# Reading an antibody interface on an SCP2 domain

The antibody in these pages covers a mostly helical patch of an SCP2 domain-containing protein from Acidimicrobiales. Methionines and a phenylalanine make parts of this surface greasy, while glutamines and asparagines offer hydrogen bonds.

Target sequence: MAQFLSEDWIEQAKAIREEYRGKAGDPPHAMKMNLNVKECPDGVGDGGVVEAHIDSTGEEMEMELGHLDSPELTVTLPYDVARSILVEGNPQAGMQAFMSGKIVVTGDMTKLMAMQNGAVDPVQLEIAGKIKDITDA

Starting antibody Fv: VH: EVQLVESGGGLVQPGGSLRLSCAASGFTFSDYVMHWVRQAPGKGLEWVAYIPLPNGKTYYADSVKGRFTISADTSKNTAYLQMNSLRAEDTAVYYCARIDTLDDSLAMDYWGQGTLVTVSS VL: DIQMTQSPSSLSASVGDRVTITCRASQSGLFYVAWYQQKPGKAPKLLIYSDSSLQSGVPSRFSGSRSGTDFTLTISSLQPEDFATYYCQQNNWQVATFGQGTKVEIK

Computed backbone of the complex, before any changes:
């Protein structure tokens, strides 16, 4: 068990994703997104912030630490909100956080909205379940 | 006590304008999403517009885009719907309703009594 | 946009009957459904939120459920005060959509 976005958590999450290399379908929505996760607990991030990115423009979805130089959008959100979306899979937590002003989006908002639609890849659901299982409560 | 009181409805000719008001009390107005929902006589509910007050973004149904404007004045605890270029099909009772942004239910838990708008030549 | 197709448009039932109303979303997505009751001349009232959660003060004979893109409101034993029109509703980050409504009438 590891704390969400700790270095140990990131290493375990990468190992889980590597088990599924080549098994997931193509990402349904191509995008390059930078993330700023703020208000992180002690021992996570630098000064309470984690910088990460998602790149789904290739055959595989990639999620890594650090920012891309030329993202299509940047999303800034609190640690608890990020955990609710990325680990707990709670879709209304994202919408509630956006409506309450907790999520800030810079750049192409339509890319973010497209993620709300469409069928979910069963392989991605299996990966998400394993990542949830290794994440501290 | 929570209250939402709509006003500003009435009779107007096609092409005319009206401004509806929704006066709110009994809750922290700035923490809410305000909606307008209309109901034509004998018909179902049709969502019109909303504004999440914490972020100020506005959203509209396709049937009213470019003609209607939702806004709010937090110093008066009041939401507004400016309706321009009115058409006969805009004839309806207009309700305001709220959604709490401090939880994830995202449901309209309180509605006003409505105000009637009639667009007729 | 997601359309909500509600069925039936009306039904006749007797006090004590089990009543089921269905709402179908036009596509899958990350959203929940709410259910509202409306009596003639009155504003709508929230019954169910987040697909199946009962609003405070609503009798336990009302329940909601989801199977894929199908959402169901059930009244386990219809009461005289339950004769009304019922609406389902979803929203995403940009749009809210109501079903067409189901009128529940005395048989």
């Amino acid at each position: 068990m590891a704390q969400f976005l700790s270095e140990d958590w990131i290493e375990q999450a990468k190992a889980i994703r590597e088990e599924y290399r080549g098994k997931a379908g193509d990402p349904p929505h191509a995008m390059k997104m930078n993330l700023n996760v703020k208000e992180c607990p002690d021992g996570v991030g630098d000064g309470g912030v984690v910088e990460a990115h998602i790149d789904s423009t290739g055959e595989e979805m990639e999620m890594e630490l650090g920012h891309l130089d030329s993202p299509e959008l940047t999303v800034t959100l609190p640690y608890d909100v990020a955990r609710s979306i990325l680990v707990e899979g709670n879709p209304q937590a994202g919408m509630q956080a956006f409506m309450s002003g907790k999520i800030v989006v810079t750049g192409d908002m339509t890319k973010l909205m497209a993620m709300q639609n469409g069928a979910v890849d069963p392989v991605q659901l299996e990966i998400a379940g394993k990542i949830k299982d290794i994440t501290d409560a | 006590e929570v209250q939402l009181v709509e006003s500003g409805g009435g009779l107007v000719q096609p092409g005319g304008s009206l401004r509806l008001s929704c006066a709110a009390s009994g809750f922290t107005f700035s923490d809410y999403v305000m909606h307008w929902v209309r109901q034509a006589p004998g018909k179902g509910l049709e969502w019109v517009a909303y504004i999440p007050l914490p972020n100020g973004k506005t959203y509209y149904a396709d049937s009213v885009k470019g003609r209607f404007t939702i806004s709010a004045d937090t110093s008066k605890n009041t939401a507004y719907l400016q309706m321009n270029s009115l058409r006969a099909e805009d004839t309806a009772v207009y309700y305001c309703a709220r959604i709490d942004t401090l939880d994830d239910s995202l449901a309209m838990d309180y509605w006003g009594q409505g105000t009637l708008v009639t667009v007729s030549s | 946009d997601i359309q909500m197709t509600q069925s039936p448009s009306s039904l006749s039932a007797s006090v004590g009957d089990r009543v089921t109303i269905t709402c179908r979303a036009s596509q899958s997505g990350l959203f929940y459904v709410a259910w509202y009751q409306q009596k003639p001349g009155k504003a709508p009232k929230l019954l169910i939120y987040s697909d199946s959660s009962l609003q405070s003060g609503v009798p336990s004979r009302f329940s909601g459920s989801r199977s894929g893109t199908d959402f169901t409101l059930t009244i386990s034993s219809l009461q005289p005060e339950d004769f009304a029109t019922y609406y389902c509703q979803q929203n995403n980050w940009q749009v809210a959509t109501f079903g067409q409504g189901t009128k529940v009438e005395i048989k």

All structures and binding effects here come from computation, and none from laboratory measurement. H: and L: mark heavy- and light-chain residues, numbered sequentially along each chain, and unprefixed residues belong to the target.

At the start, CDR-H1 and CDR-H2 gather around Met99, while CDR-H3 runs along Asn90, Gln92 and Gln96. CDR-L1 meets Pro91, Gln92 and Gln116, and L:Trp93 of CDR-L3 lies against Met95, Phe98, Met109 and Leu112. Each design is built on the running best and compared with it, beginning with this antibody.

## H:P52I + L:Y32F

This pair underperforms in silico. H:Ile52 adds Phe98 to the proline's Met99 contact, and L:Phe32 touches Pro91 as well as Gln92. However, H:Asn55 loses its hydrogen bond to the Phe98 backbone. The branched isoleucine may fit the loop poorly despite touching more of the target.

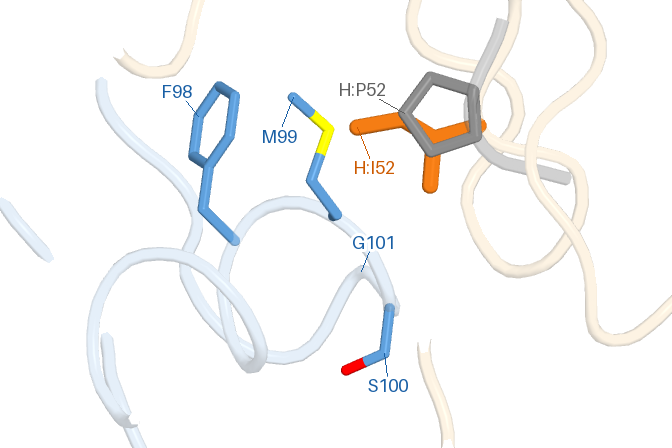
H:P52I near Phe98 and Met99, with the old binder laid onto the new pose, the old side chain gray, the new one orange and target residues blue. These views use one predicted model apiece and draw its polar contacts as dashes; the text follows the consensus of the predictions, so the two can differ.

## H:D103T + H:D104E

Predicted affinity increases, and this design becomes the running best. Position H:103 only grazes Gln96 with either side chain. H:Glu104 keeps the aspartate's hydrogen bonds to Asn90 and Gln92 and now also rests against Ala93 and Gln96. Its extra methylene plausibly adds packing without sacrificing polar contacts, though the two mutations are not separated.

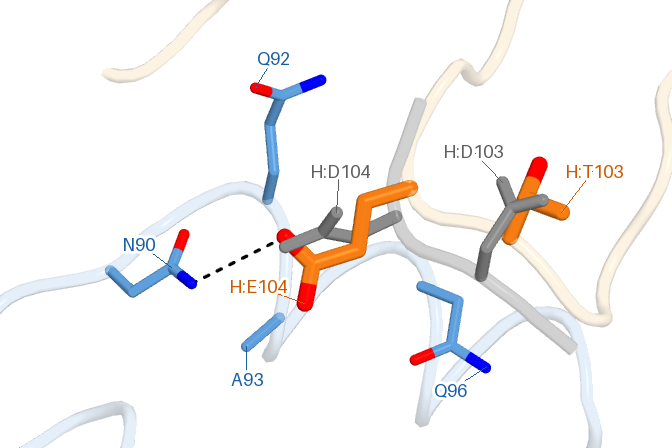
H:D104E and H:D103T beside Asn90, Gln92, Ala93 and Gln96.

## H:L106R + L:Q94G

The modelled interaction gets weaker. H:Arg106 hydrogen-bonds to Gln92 but gives up the leucine's packing against Gln96, and it brings a charge next to nonpolar Met95. Glycine at L:94 has no side chain to maintain the Met113 contact. Either change could cost more than the new bond returns.

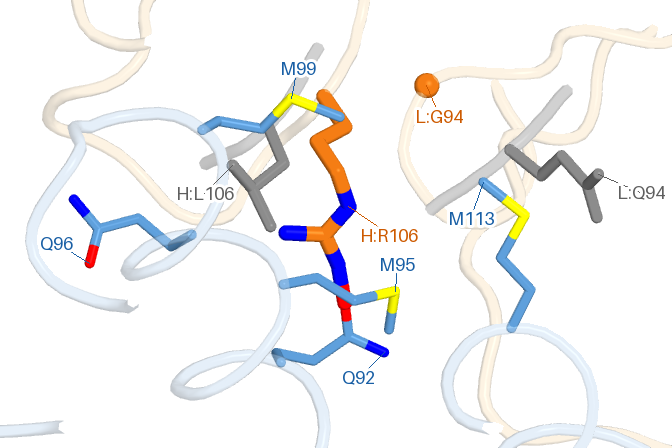
H:L106R and L:Q94G with Gln92, Met95, Gln96 and Met113.

## L:G29M + L:Q94I

The result is a predicted gain, and both mutations are carried forward. Where glutamine touched Met113, L:Ile94 reaches Met109 too, offering a hydrocarbon surface that should suit methionines. L:Met29 makes no lasting target contact, but replacing a flexible glycine may reshape CDR-L1: L:Phe31 gains contacts with Pro91 and Gln92, while L:Leu30 loses its backbone bond to Gln116.

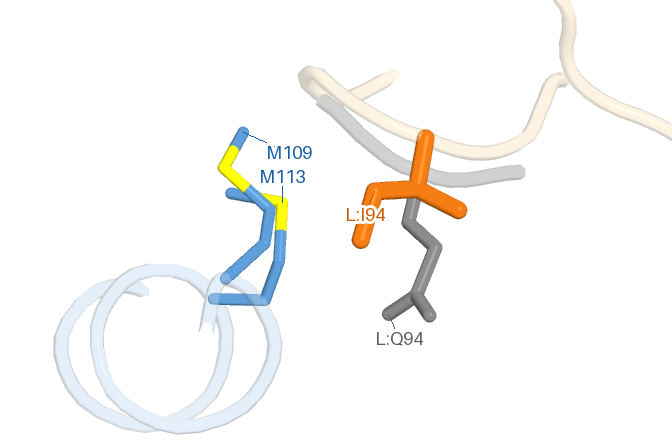
L:Q94I beside Met109 and Met113.

## H:Y50L + H:L106I + L:S28N + L:F31M

Predicted affinity stays about level, so the running best stands. H:Leu50 loses the tyrosine's contact with Met99, while L:Asn28 gains a backbone hydrogen bond to Gly118. H:Ile106 and L:Met31 keep their predecessors' partners, as similarly nonpolar replacements often do. Gains and losses may be cancelling.

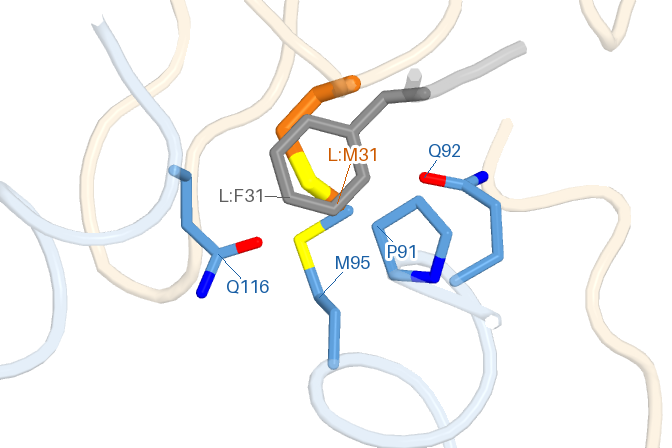
L:F31M among Pro91, Gln92, Met95 and Gln116.

## H:Y50R + H:L102Y

These mutations bring a large predicted loss. H:Arg50 still touches Met99, but H:Val33 and H:Pro54 no longer do. Position H:102 remains at the fringe, just brushing Gln96. The likelier cause is the arginine, whose charge may disturb the nonpolar cluster around Met99.

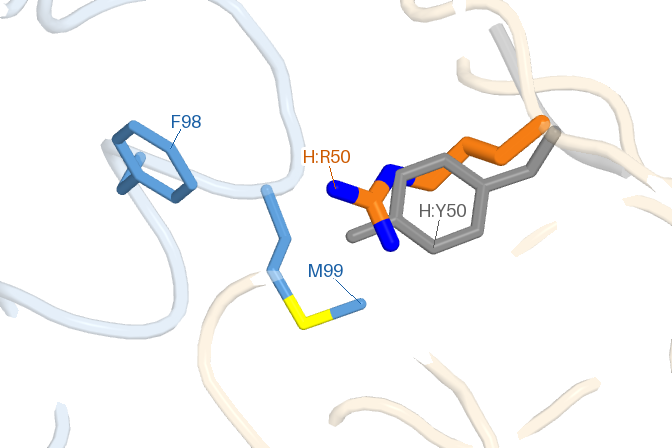
H:Y50R near Phe98 and Met99, with the old binder laid onto the new pose.

## H:V33T + L:L30F

In silico, this design roughly ties the running best and is not kept. H:Thr33 trades valine's packing against Met99 for a hydrogen bond to its backbone. The larger L:Phe30 reaches Gln116 as well as Pro91, but H:Pro54 loses Met99 and Ser100. The contacts shift without evident benefit.

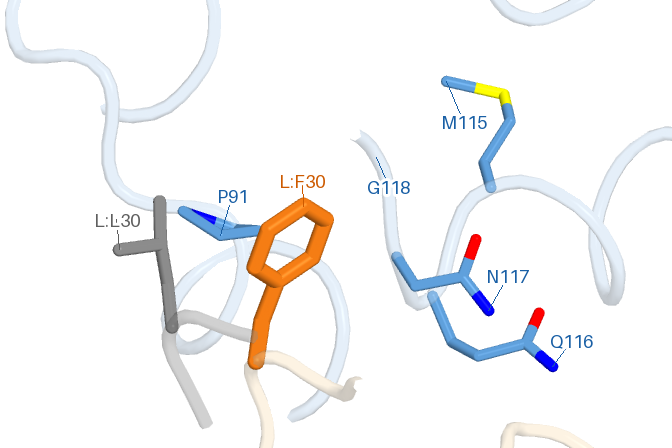
L:L30F near Pro91, Met115 and Gln116.

## H:E104D + H:L106H

Predicted affinity decreases sharply. The shorter H:Asp104 touches only Gln92, without the glutamate's hydrogen bonds. H:His106 bonds to the Gln92 backbone but loses the leucine's contact with Met99. Aspartate made its hydrogen bonds in the starting antibody, so the histidine may be displacing the loop.

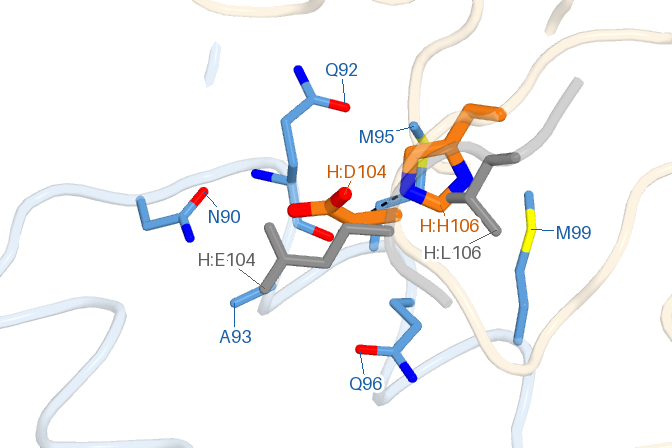
H:L106H and H:E104D with Asn90, Gln92, Met95, Gln96 and Met99.

## H:P52K + H:L102I

The modelled interaction gets much weaker. H:Lys52 keeps the proline's contact with Met99 and hydrogen-bonds to the Phe98 backbone, but H:Asn55 loses its own bond there. H:Pro54 and H:Leu106 both slip off Met99. Since H:Ile102 remains peripheral, a charge beside Met99 is again the likelier problem.

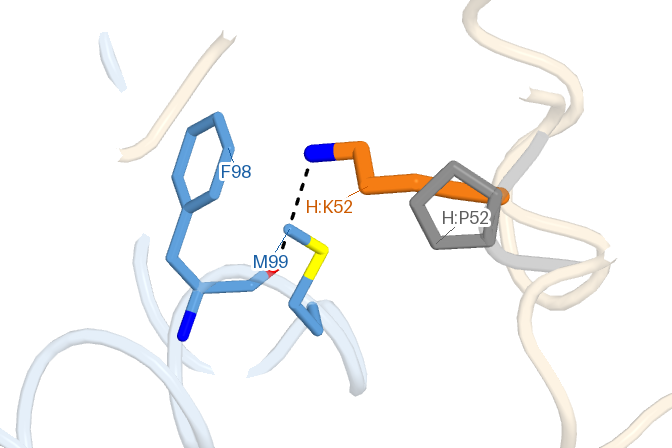
H:P52K beside Phe98 and Met99.

## H:L106Y + L:I94P

This combination is expected to reduce affinity. H:Tyr106 hydrogen-bonds to the backbone of Gln92, Met95 and Gln96, yet loses the leucine's Met99 contact. L:Pro94 keeps Met113 but not Met109. Covering the methionines may matter more than adding hydrogen bonds.

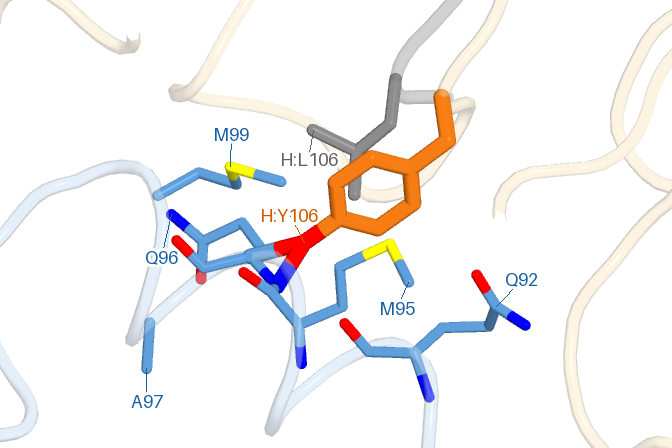
H:L106Y alongside Gln92, Met95, Gln96 and Met99.

## H:P54I + H:S105A + L:Y32R + L:N91D

Together these mutations underperform in silico. H:Ile54 only skims Ser100, where proline lay against both Met99 and Ser100, and H:Ala105 loses a faint Gln92 contact. L:Arg32 lacks the backbone hydrogen bond to Gln92 made with tyrosine there. L:Asp91 leaves Met95 to bond with Gln92. Lost nonpolar packing may contribute, but no mutation can be singled out.

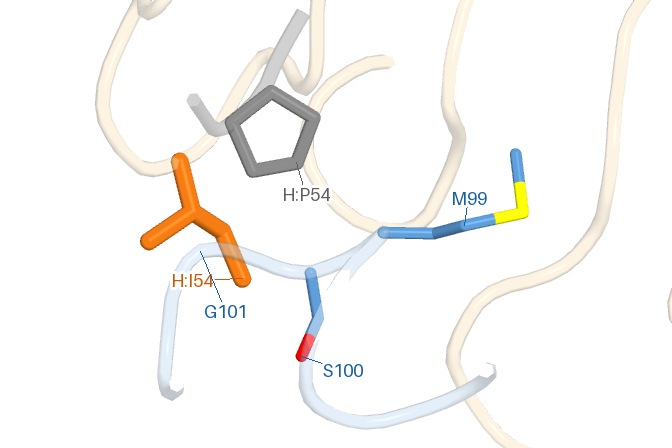
H:P54I near Met99, Ser100 and Gly101.

## H:E104D + L:I94Q

Restoring these starting residues gives a predicted loss. H:Asp104 keeps its hydrogen bonds but no longer reaches Ala93, and L:Gln94 lets go of Met109. Because H:Thr103 and L:Met29 remain, the result suggests that H:Glu104, L:Ile94 or both contributed to the earlier gains.

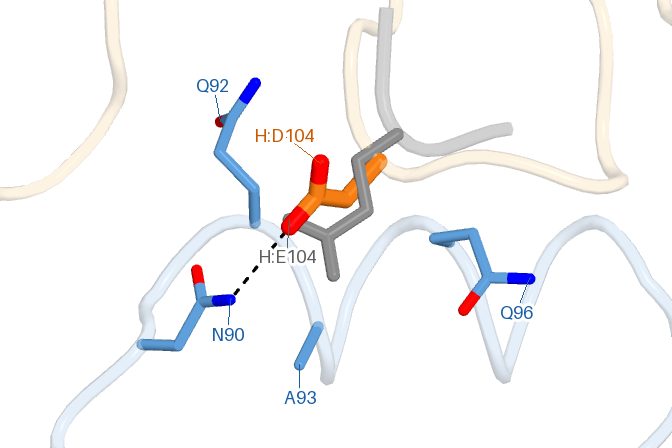
H:E104D beside Asn90, Gln92, Ala93 and Gln96.

## H:P54M + H:E104H

Predicted affinity decreases. H:Met54 touches Lys102 instead of Met99 and Ser100, while H:Val33 and H:Pro52 also lose Met99. H:His104 contacts only Gln96, abandoning the glutamate's bonds to Asn90 and Gln92. The ring probably cannot reproduce the reach and geometry of a flexible carboxylate.

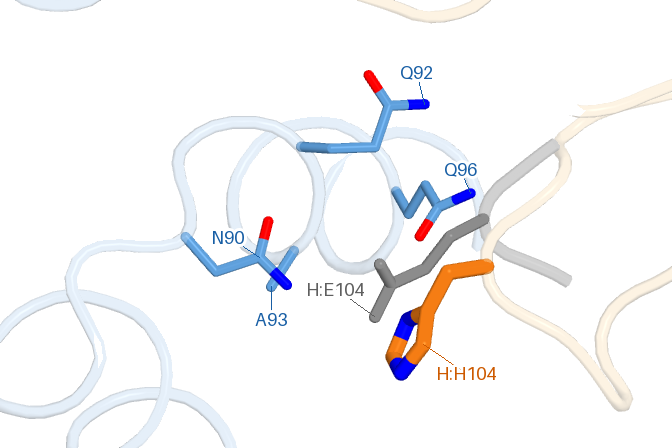
H:E104H with Asn90, Gln92, Ala93 and Gln96.

## H:V33A + H:N55Q + H:L106I + L:W93R

This design underperforms severely in silico. Its placement on the target is too uncertain for new contacts to be read. Previously, H:Val33 touched Met99, H:Asn55 bonded to Phe98, and H:Leu106 covered Met95, Gln96 and Met99. Swapping the broad nonpolar ring of L:Trp93 for a charged arginine is the leading suspect, particularly as H:Ile106 appeared in an earlier tie, but this remains an inference.

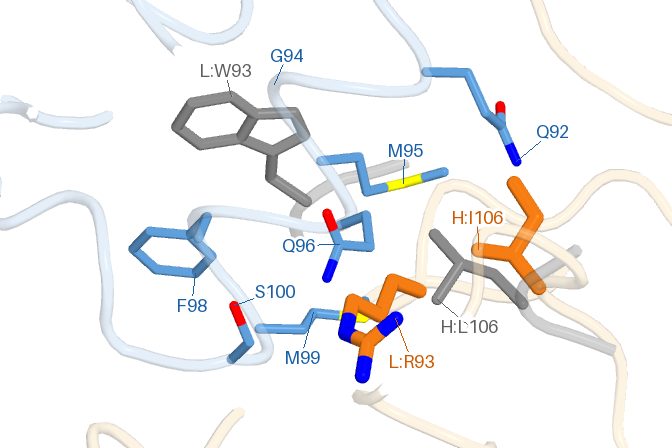
L:W93R and H:L106I near Met95, Phe98 and Met99, with the variant laid onto the earlier design's pose.

## H:P52L + H:P54T + H:I99M + L:N91L

This set is expected to enhance affinity and becomes the running best. H:Met99 reaches the target's Met99, whereas isoleucine had no consistent partner. L:Leu91 keeps the asparagine's Met95 contact and adds Met99. H:Leu52 stays on Met99, while H:Thr54 retains only Ser100.

A fuller nonpolar enclosure of Met99 plausibly explains the gain, though credit is shared. H:Asn55 loses its Phe98 bond here too, so that bond appears dispensable.

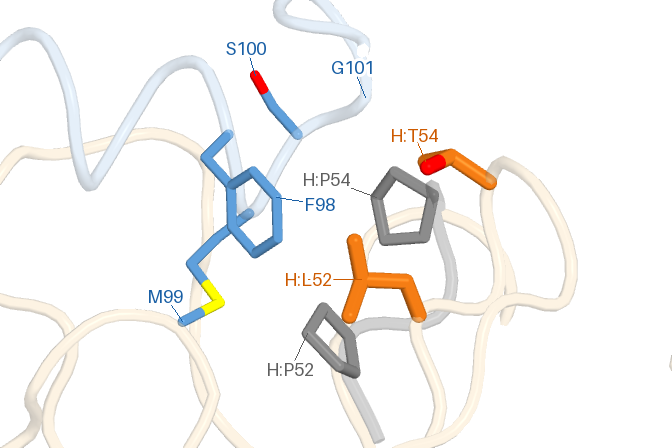
H:P54T and H:P52L beside Phe98, Met99, Ser100 and Gly101.

## H:L102Y + L:Y32F

The modelled interaction is essentially unchanged, and the running best stays. H:Tyr102 grazes Gln96 as leucine did. L:Phe32 preserves both the packing and the backbone hydrogen bond with Gln92, so the tyrosine hydroxyl seems unnecessary. This tie also points toward H:P52I and H:Y50R as causes of the earlier losses involving these mutations, although the background differs.

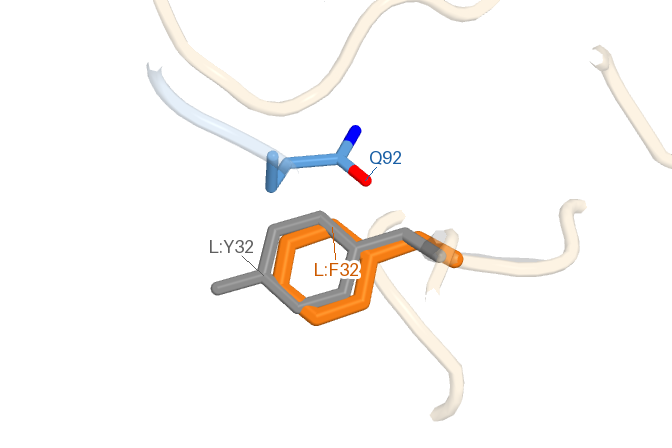
L:Y32F beside Gln92.

## The resulting antibody

The best design overall carries H:P52L + H:P54T + H:I99M + H:D103T + H:D104E + L:G29M + L:N91L + L:Q94I. It far outperforms the starting antibody in silico, and its interface is predicted with confidence.

Final antibody Fv: VH: EVQLVESGGGLVQPGGSLRLSCAASGFTFSDYVMHWVRQAPGKGLEWVAYILLTNGKTYYADSVKGRFTISADTSKNTAYLQMNSLRAEDTAVYYCARMDTLTESLAMDYWGQGTLVTVSS VL: DIQMTQSPSSLSASVGDRVTITCRASQSMLFYVAWYQQKPGKAPKLLIYSDSSLQSGVPSRFSGSRSGTDFTLTISSLQPEDFATYYCQQLNWIVATFGQGTKVEIK

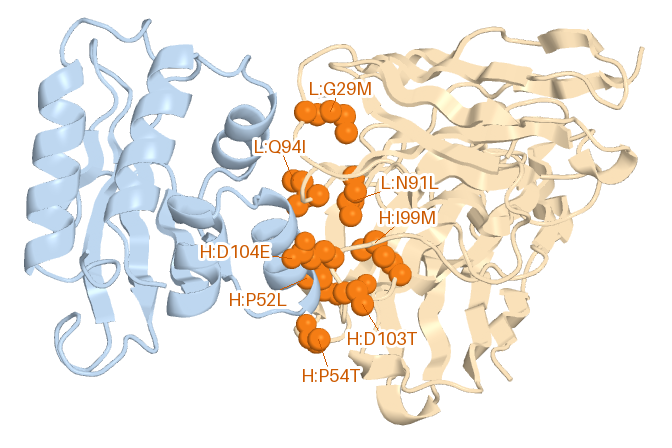
The whole final complex, with the target pale blue, the binder pale orange and side chains that differ from the start as orange spheres.

## What this target wants from a binder

The predictions favor nonpolar cover for the target's methionines. Met99 is enclosed by H:Val33, H:Tyr50, H:Leu52, H:Met99, H:Leu106 and L:Leu91, with the last two also covering Met95. Shape seems to count as well, since leucine at H:52 appears in a gain and isoleucine in a loss.

Across Met95, Phe98, Met109 and Met113, they favor a large aromatic at L:93 beside an aliphatic side chain such as L:Ile94. At the polar edge formed by Asn90 and Gln92, glutamate at H:104 fares best, combining hydrogen bonds with packing. An aromatic ring at L:32 suits Gln92, while H:102 seems to contribute little.

The predictions argue against charged residues at H:50, H:52, H:106 and L:93, against polar rings at H:106, and against giving up the Met109 contact at L:94. Because the mutations came in groups, these preferences are inferred, but one pattern recurs: designs that add hydrogen bonds while uncovering methionines show no predicted gain.